Antibody Variants Against YodB

The target is the HTH-type transcriptional regulator YodB: MDSIHDDTCPRFEDTLELVGRRWTGSVLQAAGRGARRFGEYRAMIDGISDRLLSQRLKELEAAGLIERTVIPSTPVQIRYQLAPDGRALVDALVPLAQWSMRRSST

The starting antibody Fv, numbered sequentially along each chain, is: VH: QVQLVQSGAEVKKPGASVKVSCKASGYNIGDYGLNWMRQAPGQGLEWMGWIDPWVGLATYADKFQGRVTFTLDTSISTAYMELSRLRSDDTAVYYCARDDVLAGGVIIAKWGQGTLVTVSS VL: DVVMTQSPLSLPVTLGQPASISCRSSQSLVDRYGTTLLHWYLQKPGQSPQLLIYLASKLDWGVPDRFSGSGSGTDFTLKISRVEAEDVGVYYCMQDLKSPDTFGQGTKLEIK

A model of the two together, with the target as the first chain:
């Protein structure tokens, strides 16, 4: 229906910068597969450091794409799951991911 | 400006515990990971572990697991490192250091002034 | 643990001359995106360490461009094109790709 409009170009570029950061796609993919606890993300994302995983989750929470939920217990439980906008973004990225997988290395 | 100011030097006997404080100013201590390192006299740097209050995790190097605890009191912008069952080879300067977000990564960058802990009988 | 080995451990240098410090890791420090998690710190006499170079080759803010870092995989080099008196201290390489974070033994740079 709607085309990309001139006054939405900065917002689109901001989105591309966010999702194009190294490891962000991996974090979103893990969230889409149902990761919630920090350790679950770590297990699904081979090779990411804890510092970088924490930073990417912070960025996604600040962008409203992941919800951080604190469950009061001993020890405290913290969960990170897709927000509604995060689900919409992950769904919007599927065609891009499929296009990327079909590309020849030649 | 970001500052980390540590508690003063301590002298302890073997078997005791020590608790080093690290007071932060110029930023919200709850927003960044904080690392602890030590440096024995005339020796190099050794990473002891890391705490991220936003994630709610502390990671301890295996060498210190079971003897060290990192805690944080955001109400007074202060982090603590407590090392128990002290031995003479725990004599060192202890540093806290904050992570920075730099282009391409999250790197240990802002260091406290250090706290000398001497363990002797 | 990833073992970080520096050479030389002691480096006397004449003012104005170049200096080179080697660091070798027991494992590759490259992640799957090609990012190298190797950093260099300087500890000046009586001071806390300060970051000089991060991700093998990037200068921290305010670090003079006479400093450079290079290398990939397991072999890394810090170079100073012209040593100045303020460069005296102990240089450490450090990796944070694999827990625990590990430092090299240090290289003491002195003016001879």
């Amino acid at each position: 229906m709607d085309s990309i409009h001139d006054d939405t170009c900065p917002r689109f570029e901001d989105t591309l910068e966010l999702v194009g950061r190294r490891w962000t796609g991996s974090v979103l993919q893990a969230a889409g597969r149902g990761a919630r606890r920090f350790g679950e993300y770590r297990a699904m994302i081979d090779g990411i450091s804890d510092r970088l995983l924490s930073q990417r989750l912070k960025e996604l929470e600040a962008a409203g794409l992941i919800e951080r939920t604190v469950i009061p217990s001993t020890p405290v439980q913290i969960r990170y799951q897709l927000a509604p906008d995060g689900r919409a973004l992950v769904d919007a990225l599927v065609p891009l991911a499929q296009w990327s997988m079909r590309r020849s290395s030649t | 400006q970001v500052q980390l100011v540590q508690s003063g030097a301590e002298v302890k006997k073997p078997g005791a515990s020590v608790k080093v404080s690290c007071k932060a100013s110029g930023y919200n201590i709850g927003d960044y990971g904080l690392n602890w390192m030590r440096q024995a006299p005339g020796q190099g740097l050794e990473w002891m572990g890391w705490i991220d209050p936003w994630v709610g995790l502390a990671t301890y190097a295996d060498k210190f697991q079971g003897r060290v605890t990192f805690t944080l009191d955001t109400s007074i912008s202060t982090a603590y490192m407590e090392l128990s069952r002290l031995r003479s080879d725990d004599t060192a300067v202890y540093y806290c250091a904050r992570d920075d977000v730099l282009a391409g990564g999250v790197i240990i960058a802002k260091w406290g002034q250090g706290t000398l802990v001497t363990v002797s009988s | 643990d990833v073992v970080m080995t520096q050479s030389p451990l002691s480096l006397p240098v004449t003012l104005g001359q170049p200096a080179s410090i080697s660091c070798r890791s027991s494992q590759s420090l490259v992640d799957r995106y090609g990012t190298t998690l190797l950093h260099w710190y300087l500890q000046k006499p009586g001071q806390s360490p300060q970051l000089l170079i991060y991700l093998a080759s990037k200068l921290d803010w305010g670090v003079p461009d006479r400093f450079s870092g290079s290398g990939s995989g397991t072999d890394f080099t810090l170079k100073i094109s012209r040593v100045e008196a303020e460069d005296v201290g102990v240089y450490y390489c450090m990796q944070d790709l694999k827990s625990p974070d590990t430092f090299g033994q240090g290289t003491k740079l002195e003016i001879k």

All structures and binding outcomes here are computed predictions, not measurements.

1. What happens when heavy D31Q is paired with heavy D52L? The design underperforms the start in silico. Originally, heavy Asp31 hydrogen-bonds through its backbone to target Lys58, while heavy Asp52 forms a salt bridge with that lysine and a hydrogen bond with target Ser54. Leucine's side chain can do neither job, a plausible cost, but the variant has no reliable pose to inspect.

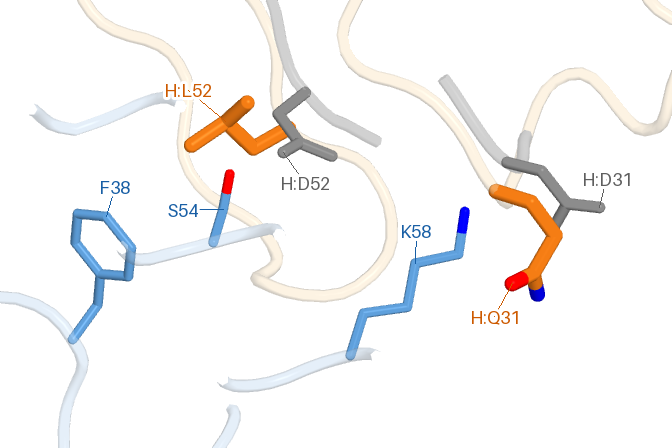
Heavy D52L and D31Q are shown with target Phe38, Ser54 and Lys58, with old side chains gray, new ones orange and target residues blue. Here and below, any dashes link polar atoms that lie close in one sampled model; the discussion ignores those that don't recur across predictions.

2. How do heavy D52S and D99L fare together? They are predicted to impair binding. Heavy Asp99 normally forms a salt bridge with target Arg51, so these swaps take acidic partners from both that arginine and target Lys58. Either loss could matter, and the new complex cannot be modelled with confidence.

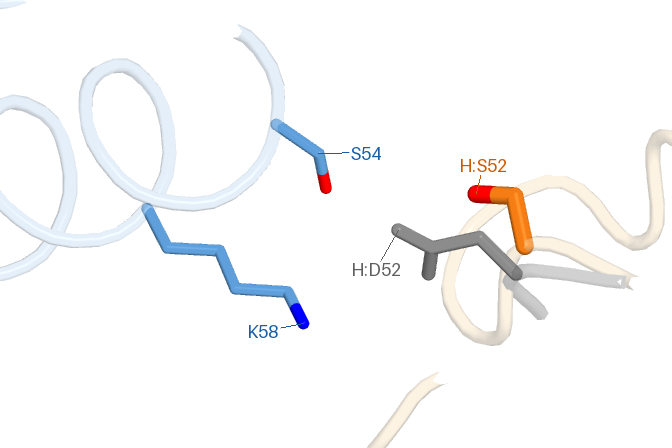
Heavy D52S, laid onto the earlier design's pose, is shown with target Ser54 and Lys58.

3. What about heavy N35K with D99Y? A weaker binder is expected, so the start remains the incumbent. Heavy Asn35 hydrogen-bonds to target Arg51, the partner of heavy Asp99. Adding a positive charge while removing a negative one probably makes this site less welcoming to arginine, although the variant's placement is uncertain.

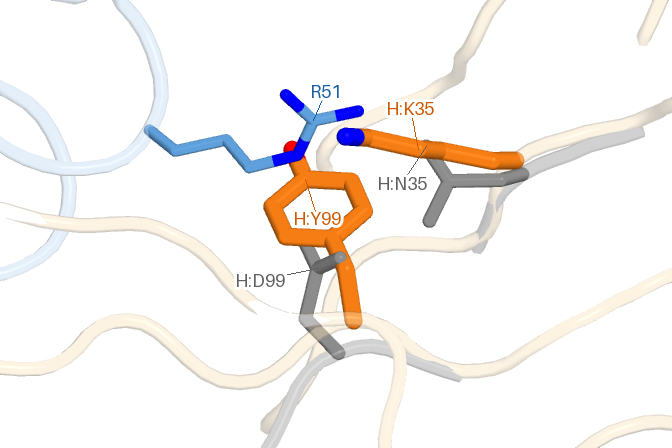
Heavy N35K and D99Y, superimposed on the earlier design's pose, appear with target Arg51.

4. What does heavy W54Y do alone? It outperforms the start in silico and becomes the incumbent. In CDR-H2, heavy Trp54 lies against target Leu57, Lys58, Glu61, Arg68 and Tyr80. Tyrosine keeps most of that packing and the backbone bond to target Arg68. It adds hydrogen bonds to target Glu61 and the backbone of target Leu57 and Lys58, while its own backbone bonds to target Tyr80. A ring with a polar tip seems well suited to this partly charged patch.

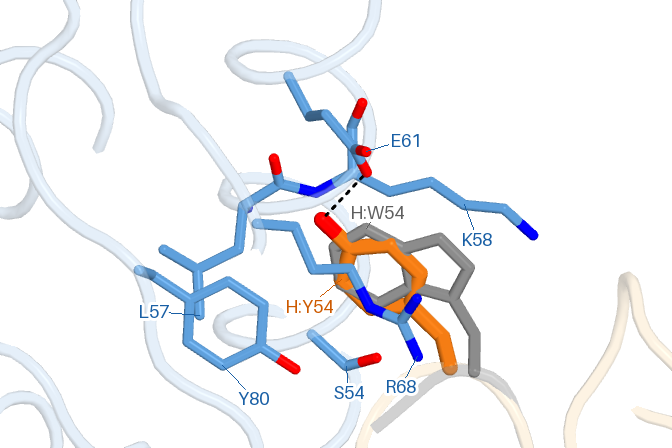
Heavy W54Y is shown among target Ser54, Leu57, Lys58, Glu61, Arg68 and Tyr80.

5. How does the incumbent respond to heavy D52Q and light L97S? Predicted binding falls sharply. Before the swaps, heavy Asp52 hydrogen-bonds to target Ser54, and light Leu97 only grazes target Gly47 and Ser49. The longer, neutral glutamine may be a poor substitute for aspartate, but no dependable pose emerges and neither swap is isolated.

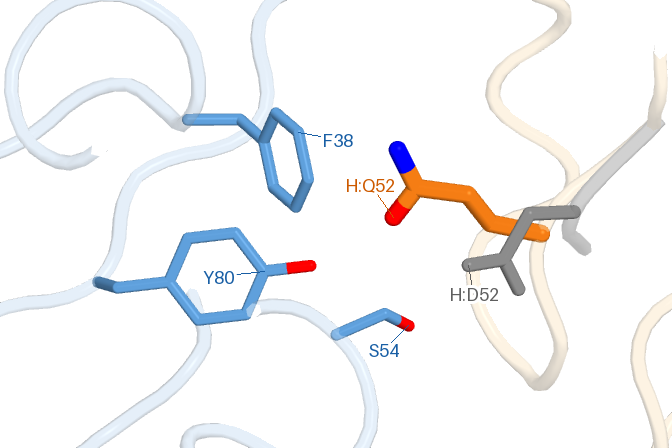
Heavy D52Q appears with target Phe38, Ser54 and Tyr80.

6. What follows from heavy P53L with light K58N? The pair is predicted to improve binding greatly, and both swaps carry forward. Heavy Leu53, like the proline, only brushes target Arg68, and light position 58 has no lasting target contact before or after. Elsewhere, heavy Leu57 gains packing against target Asp50, and the backbones of heavy Ala103 and Gly104 bond to target Arg22 and Arg56, respectively. Light Tyr33 loses its backbone bond to target Arg22, and light Asp96 its salt bridge to target Arg51. Removing a rigid proline may let the loops settle differently, but either swap could be responsible.

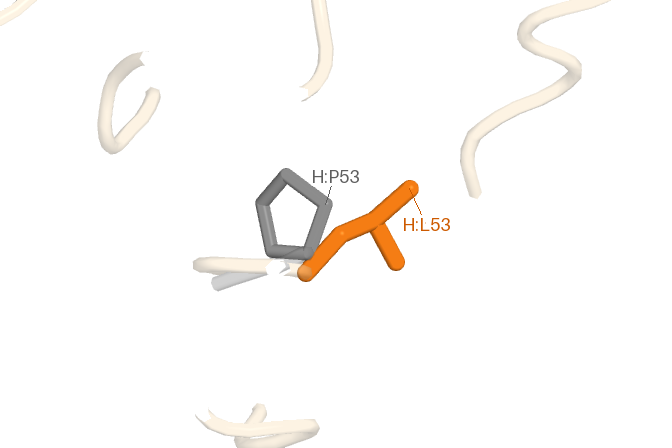
Heavy P53L is shown with no target residue near enough to draw.

7. Where do heavy D52W and A103N lead? This design is expected to bind more weakly than the incumbent. Heavy Trp52 rests against target Ser54, Gln55 and Lys58 but lacks aspartate's hydrogen bond to the serine. Heavy Asn103 preserves the backbone bond to target Arg22. Added bulk may not repay the lost polar contact, though the asparagine could also contribute.

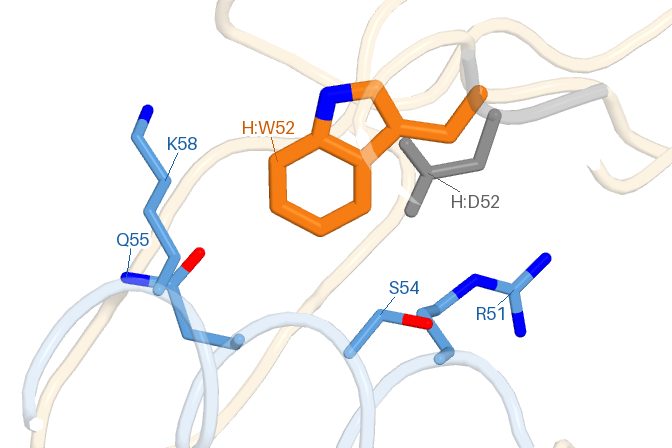
Heavy D52W is drawn with target Arg51, Ser54, Gln55 and Lys58.

8. What is the effect of heavy N35T plus Y54R? The combination underperforms in silico. Heavy Thr35 still hydrogen-bonds to target Arg51. Heavy Arg54 forms a salt bridge with target Glu61, but gives up tyrosine's packing against target Leu57 and Tyr80 and brings positive charge close to target Arg68. Those costs may outweigh the new bridge.

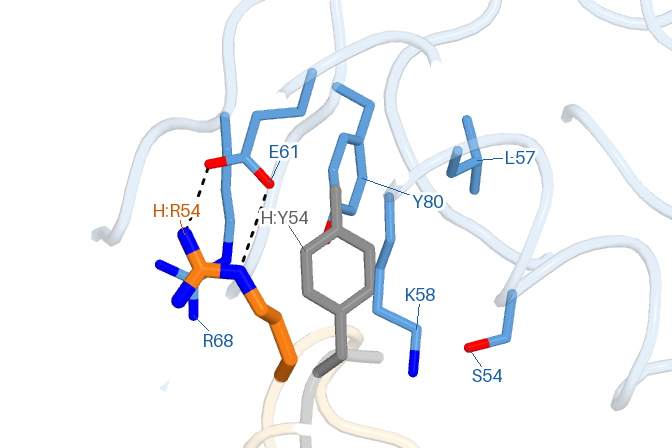
Heavy Y54R appears among target Ser54, Leu57, Lys58, Glu61, Arg68 and Tyr80.

9. And if heavy D31Q accompanies Y54Q? The swaps are predicted to impair binding. Heavy Gln31 retains the backbone bond to target Lys58. Heavy Gln54 keeps the bonds made by its own backbone, but loses the hydrogen bonds to target Leu57 and Glu61 and packs against target Lys58 alone. This again suggests that tyrosine's ring and hydroxyl are hard to replace.

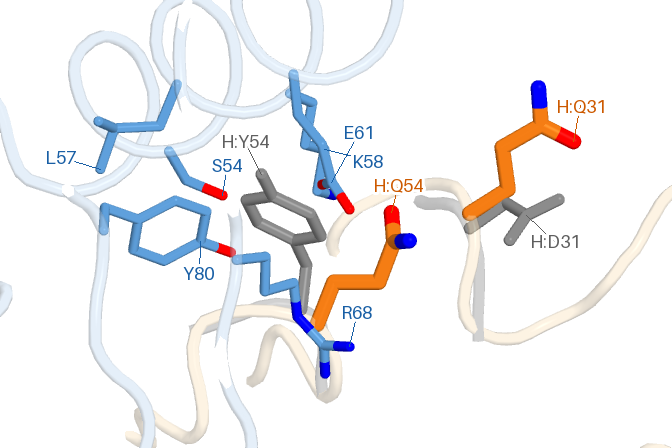
Heavy Y54Q and D31Q are shown with target Ser54, Leu57, Lys58, Glu61, Arg68 and Tyr80.

10. How does light D31M, in CDR-L1, compare? It is expected to be a much weaker binder. Methionine lies against target Trp23 just as aspartate does, so the local contact does not explain the drop. Farther away, heavy Leu57, Ala103 and Gly104 lose the contacts gained in design 6, despite some hydrogen bonds returning elsewhere. The aspartate may help position the wider interface.

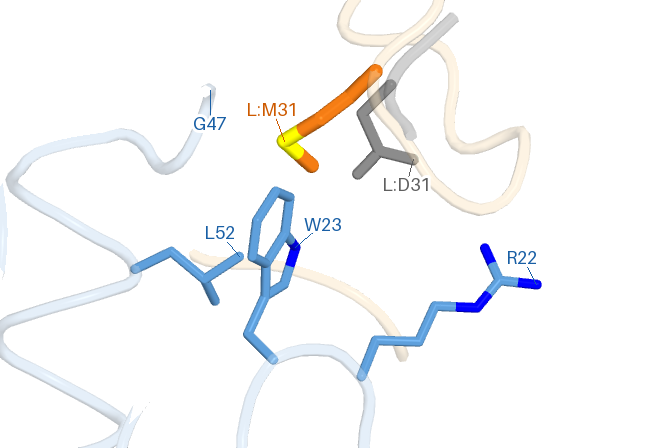
Light D31M is drawn with target Arg22, Trp23, Gly47 and Leu52.

11. What comes of heavy W50R with V55D? In silico, the design underperforms by a wide margin. Heavy Trp50 packs against target Asp50 and Arg51, whereas arginine keeps only the latter contact and puts like charges together. Heavy Asp55 still meets target Phe38 but loses valine's contact with target Ser54. Repulsion and an acid against a hydrophobic ring are both plausible penalties, and the contacts gained in design 6 also disappear.

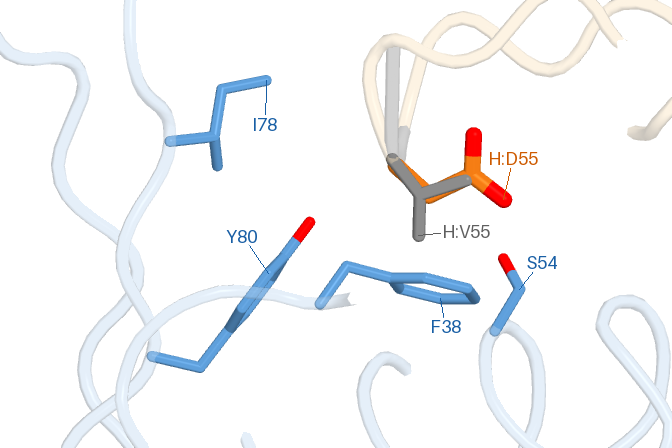
Heavy V55D appears with target Phe38, Ser54, Ile78 and Tyr80.

12. What happens with light R32N? Predicted binding is about the same, and the incumbent stays. Asparagine, like arginine, sits against target Trp23 and hydrogen-bonds to the backbone of target Asp46. Neither arginine's length nor its charge appears essential here.

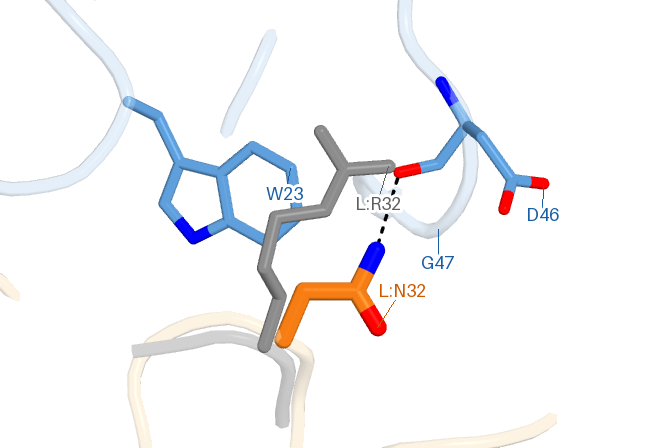
Light R32N is shown with target Trp23, Asp46 and Gly47.

13. How do heavy Y32L and D52T perform? They are predicted to impair binding severely. Heavy position 32 only skims target Lys58 with either side chain, while heavy Thr52 loses the hydrogen bond to target Ser54. Heavy Leu57 also lets go of target Phe38 and Asp50, and heavy Ala103 of target Arg22. CDR-H2 may be less well seated, though the swaps' effects cannot be separated.

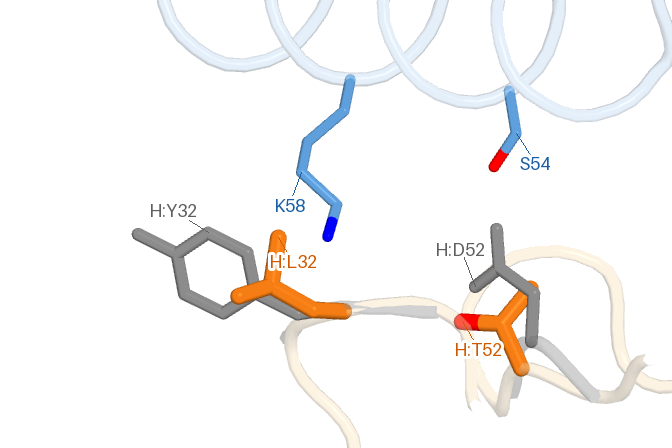
Heavy D52T and Y32L appear with target Ser54 and Lys58.

14. What results from heavy D52Y with L53E? A far weaker binder is expected. Heavy Tyr52 hydrogen-bonds to target Lys58, but merely packs against target Ser54 where aspartate makes a hydrogen bond. Heavy Glu53, like leucine, hardly reaches target Arg68 and forms no salt bridge with it. The loop may prefer its short acid at position 52, an uncharged residue at 53, or both.

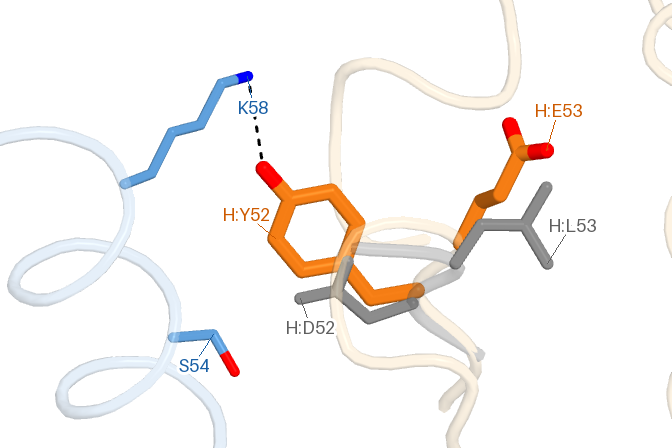
Heavy D52Y and L53E are drawn with target Ser54 and Lys58.

15. What about heavy G56D with A103K? This design outperforms the incumbent in silico and replaces it. Heavy Asp56, like glycine, makes only glancing contact with target Ile78, and heavy Lys103 keeps alanine's backbone bond to target Arg22. These unchanged contacts do not explain the gain, and neither swap can be credited alone.

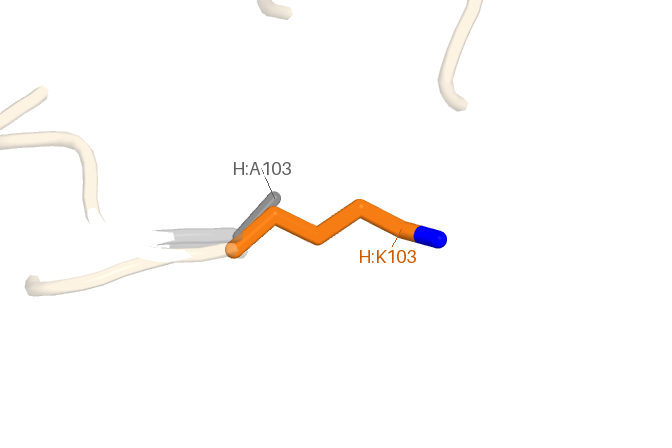
Heavy A103K is shown with no target residue close enough to include.

The best design overall is design 15, which carries heavy P53L, W54Y, G56D and A103K with light K58N. Its interface is modelled with confidence, and it is expected to be a much stronger binder than the start.

Its sequence is: VH: QVQLVQSGAEVKKPGASVKVSCKASGYNIGDYGLNWMRQAPGQGLEWMGWIDLYVDLATYADKFQGRVTFTLDTSISTAYMELSRLRSDDTAVYYCARDDVLKGGVIIAKWGQGTLVTVSS VL: DVVMTQSPLSLPVTLGQPASISCRSSQSLVDRYGTTLLHWYLQKPGQSPQLLIYLASNLDWGVPDRFSGSGSGTDFTLKISRVEAEDVGVYYCMQDLKSPDTFGQGTKLEIK

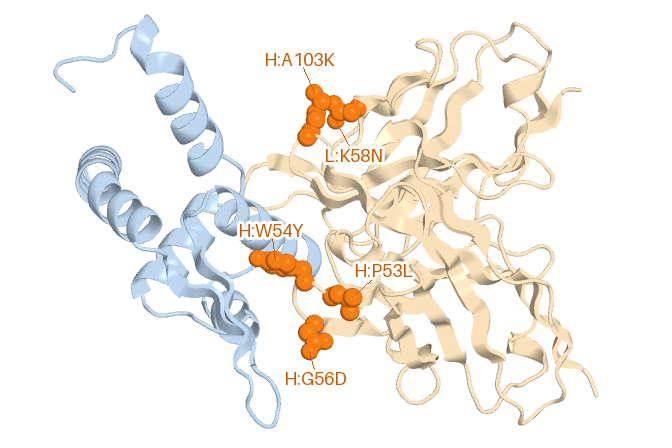
The whole final complex shows the target in pale blue and the binder in pale orange, with side chains that differ from the start as orange spheres.

Against YodB, the predictions favor an acidic, polar and aromatic setting for target Arg51: salt bridges from heavy Asp99 and light Asp101, a hydrogen bond from heavy Asn35, and packing from heavy Trp50. They favor a short acid at heavy 52, facing target Ser54 and Lys58. Every design replacing it underperforms in silico, although each also carries another swap. At heavy 54 they favor tyrosine, which combines ring packing with hydrogen bonds to target Glu61 and the backbone of target Leu57.

Around this core, the favored model places hydrophobic heavy Val55 and Leu57 against target Phe38, heavy Val101 and Val106 against target Gln55, and the CDR-H3 backbone against target Arg22 and Arg56. Beside target Trp23, light 31 does much better as aspartate than as methionine, while light 32 accepts arginine or asparagine. Heavy Leu53 with light Asn58, and heavy Asp56 with Lys103, are best kept as pairs, since their separate effects are unknown. The predictions argue against positive charge close to target Arg51 or Arg68, an acid against target Phe38, and trading a well-placed polar bond for bulk.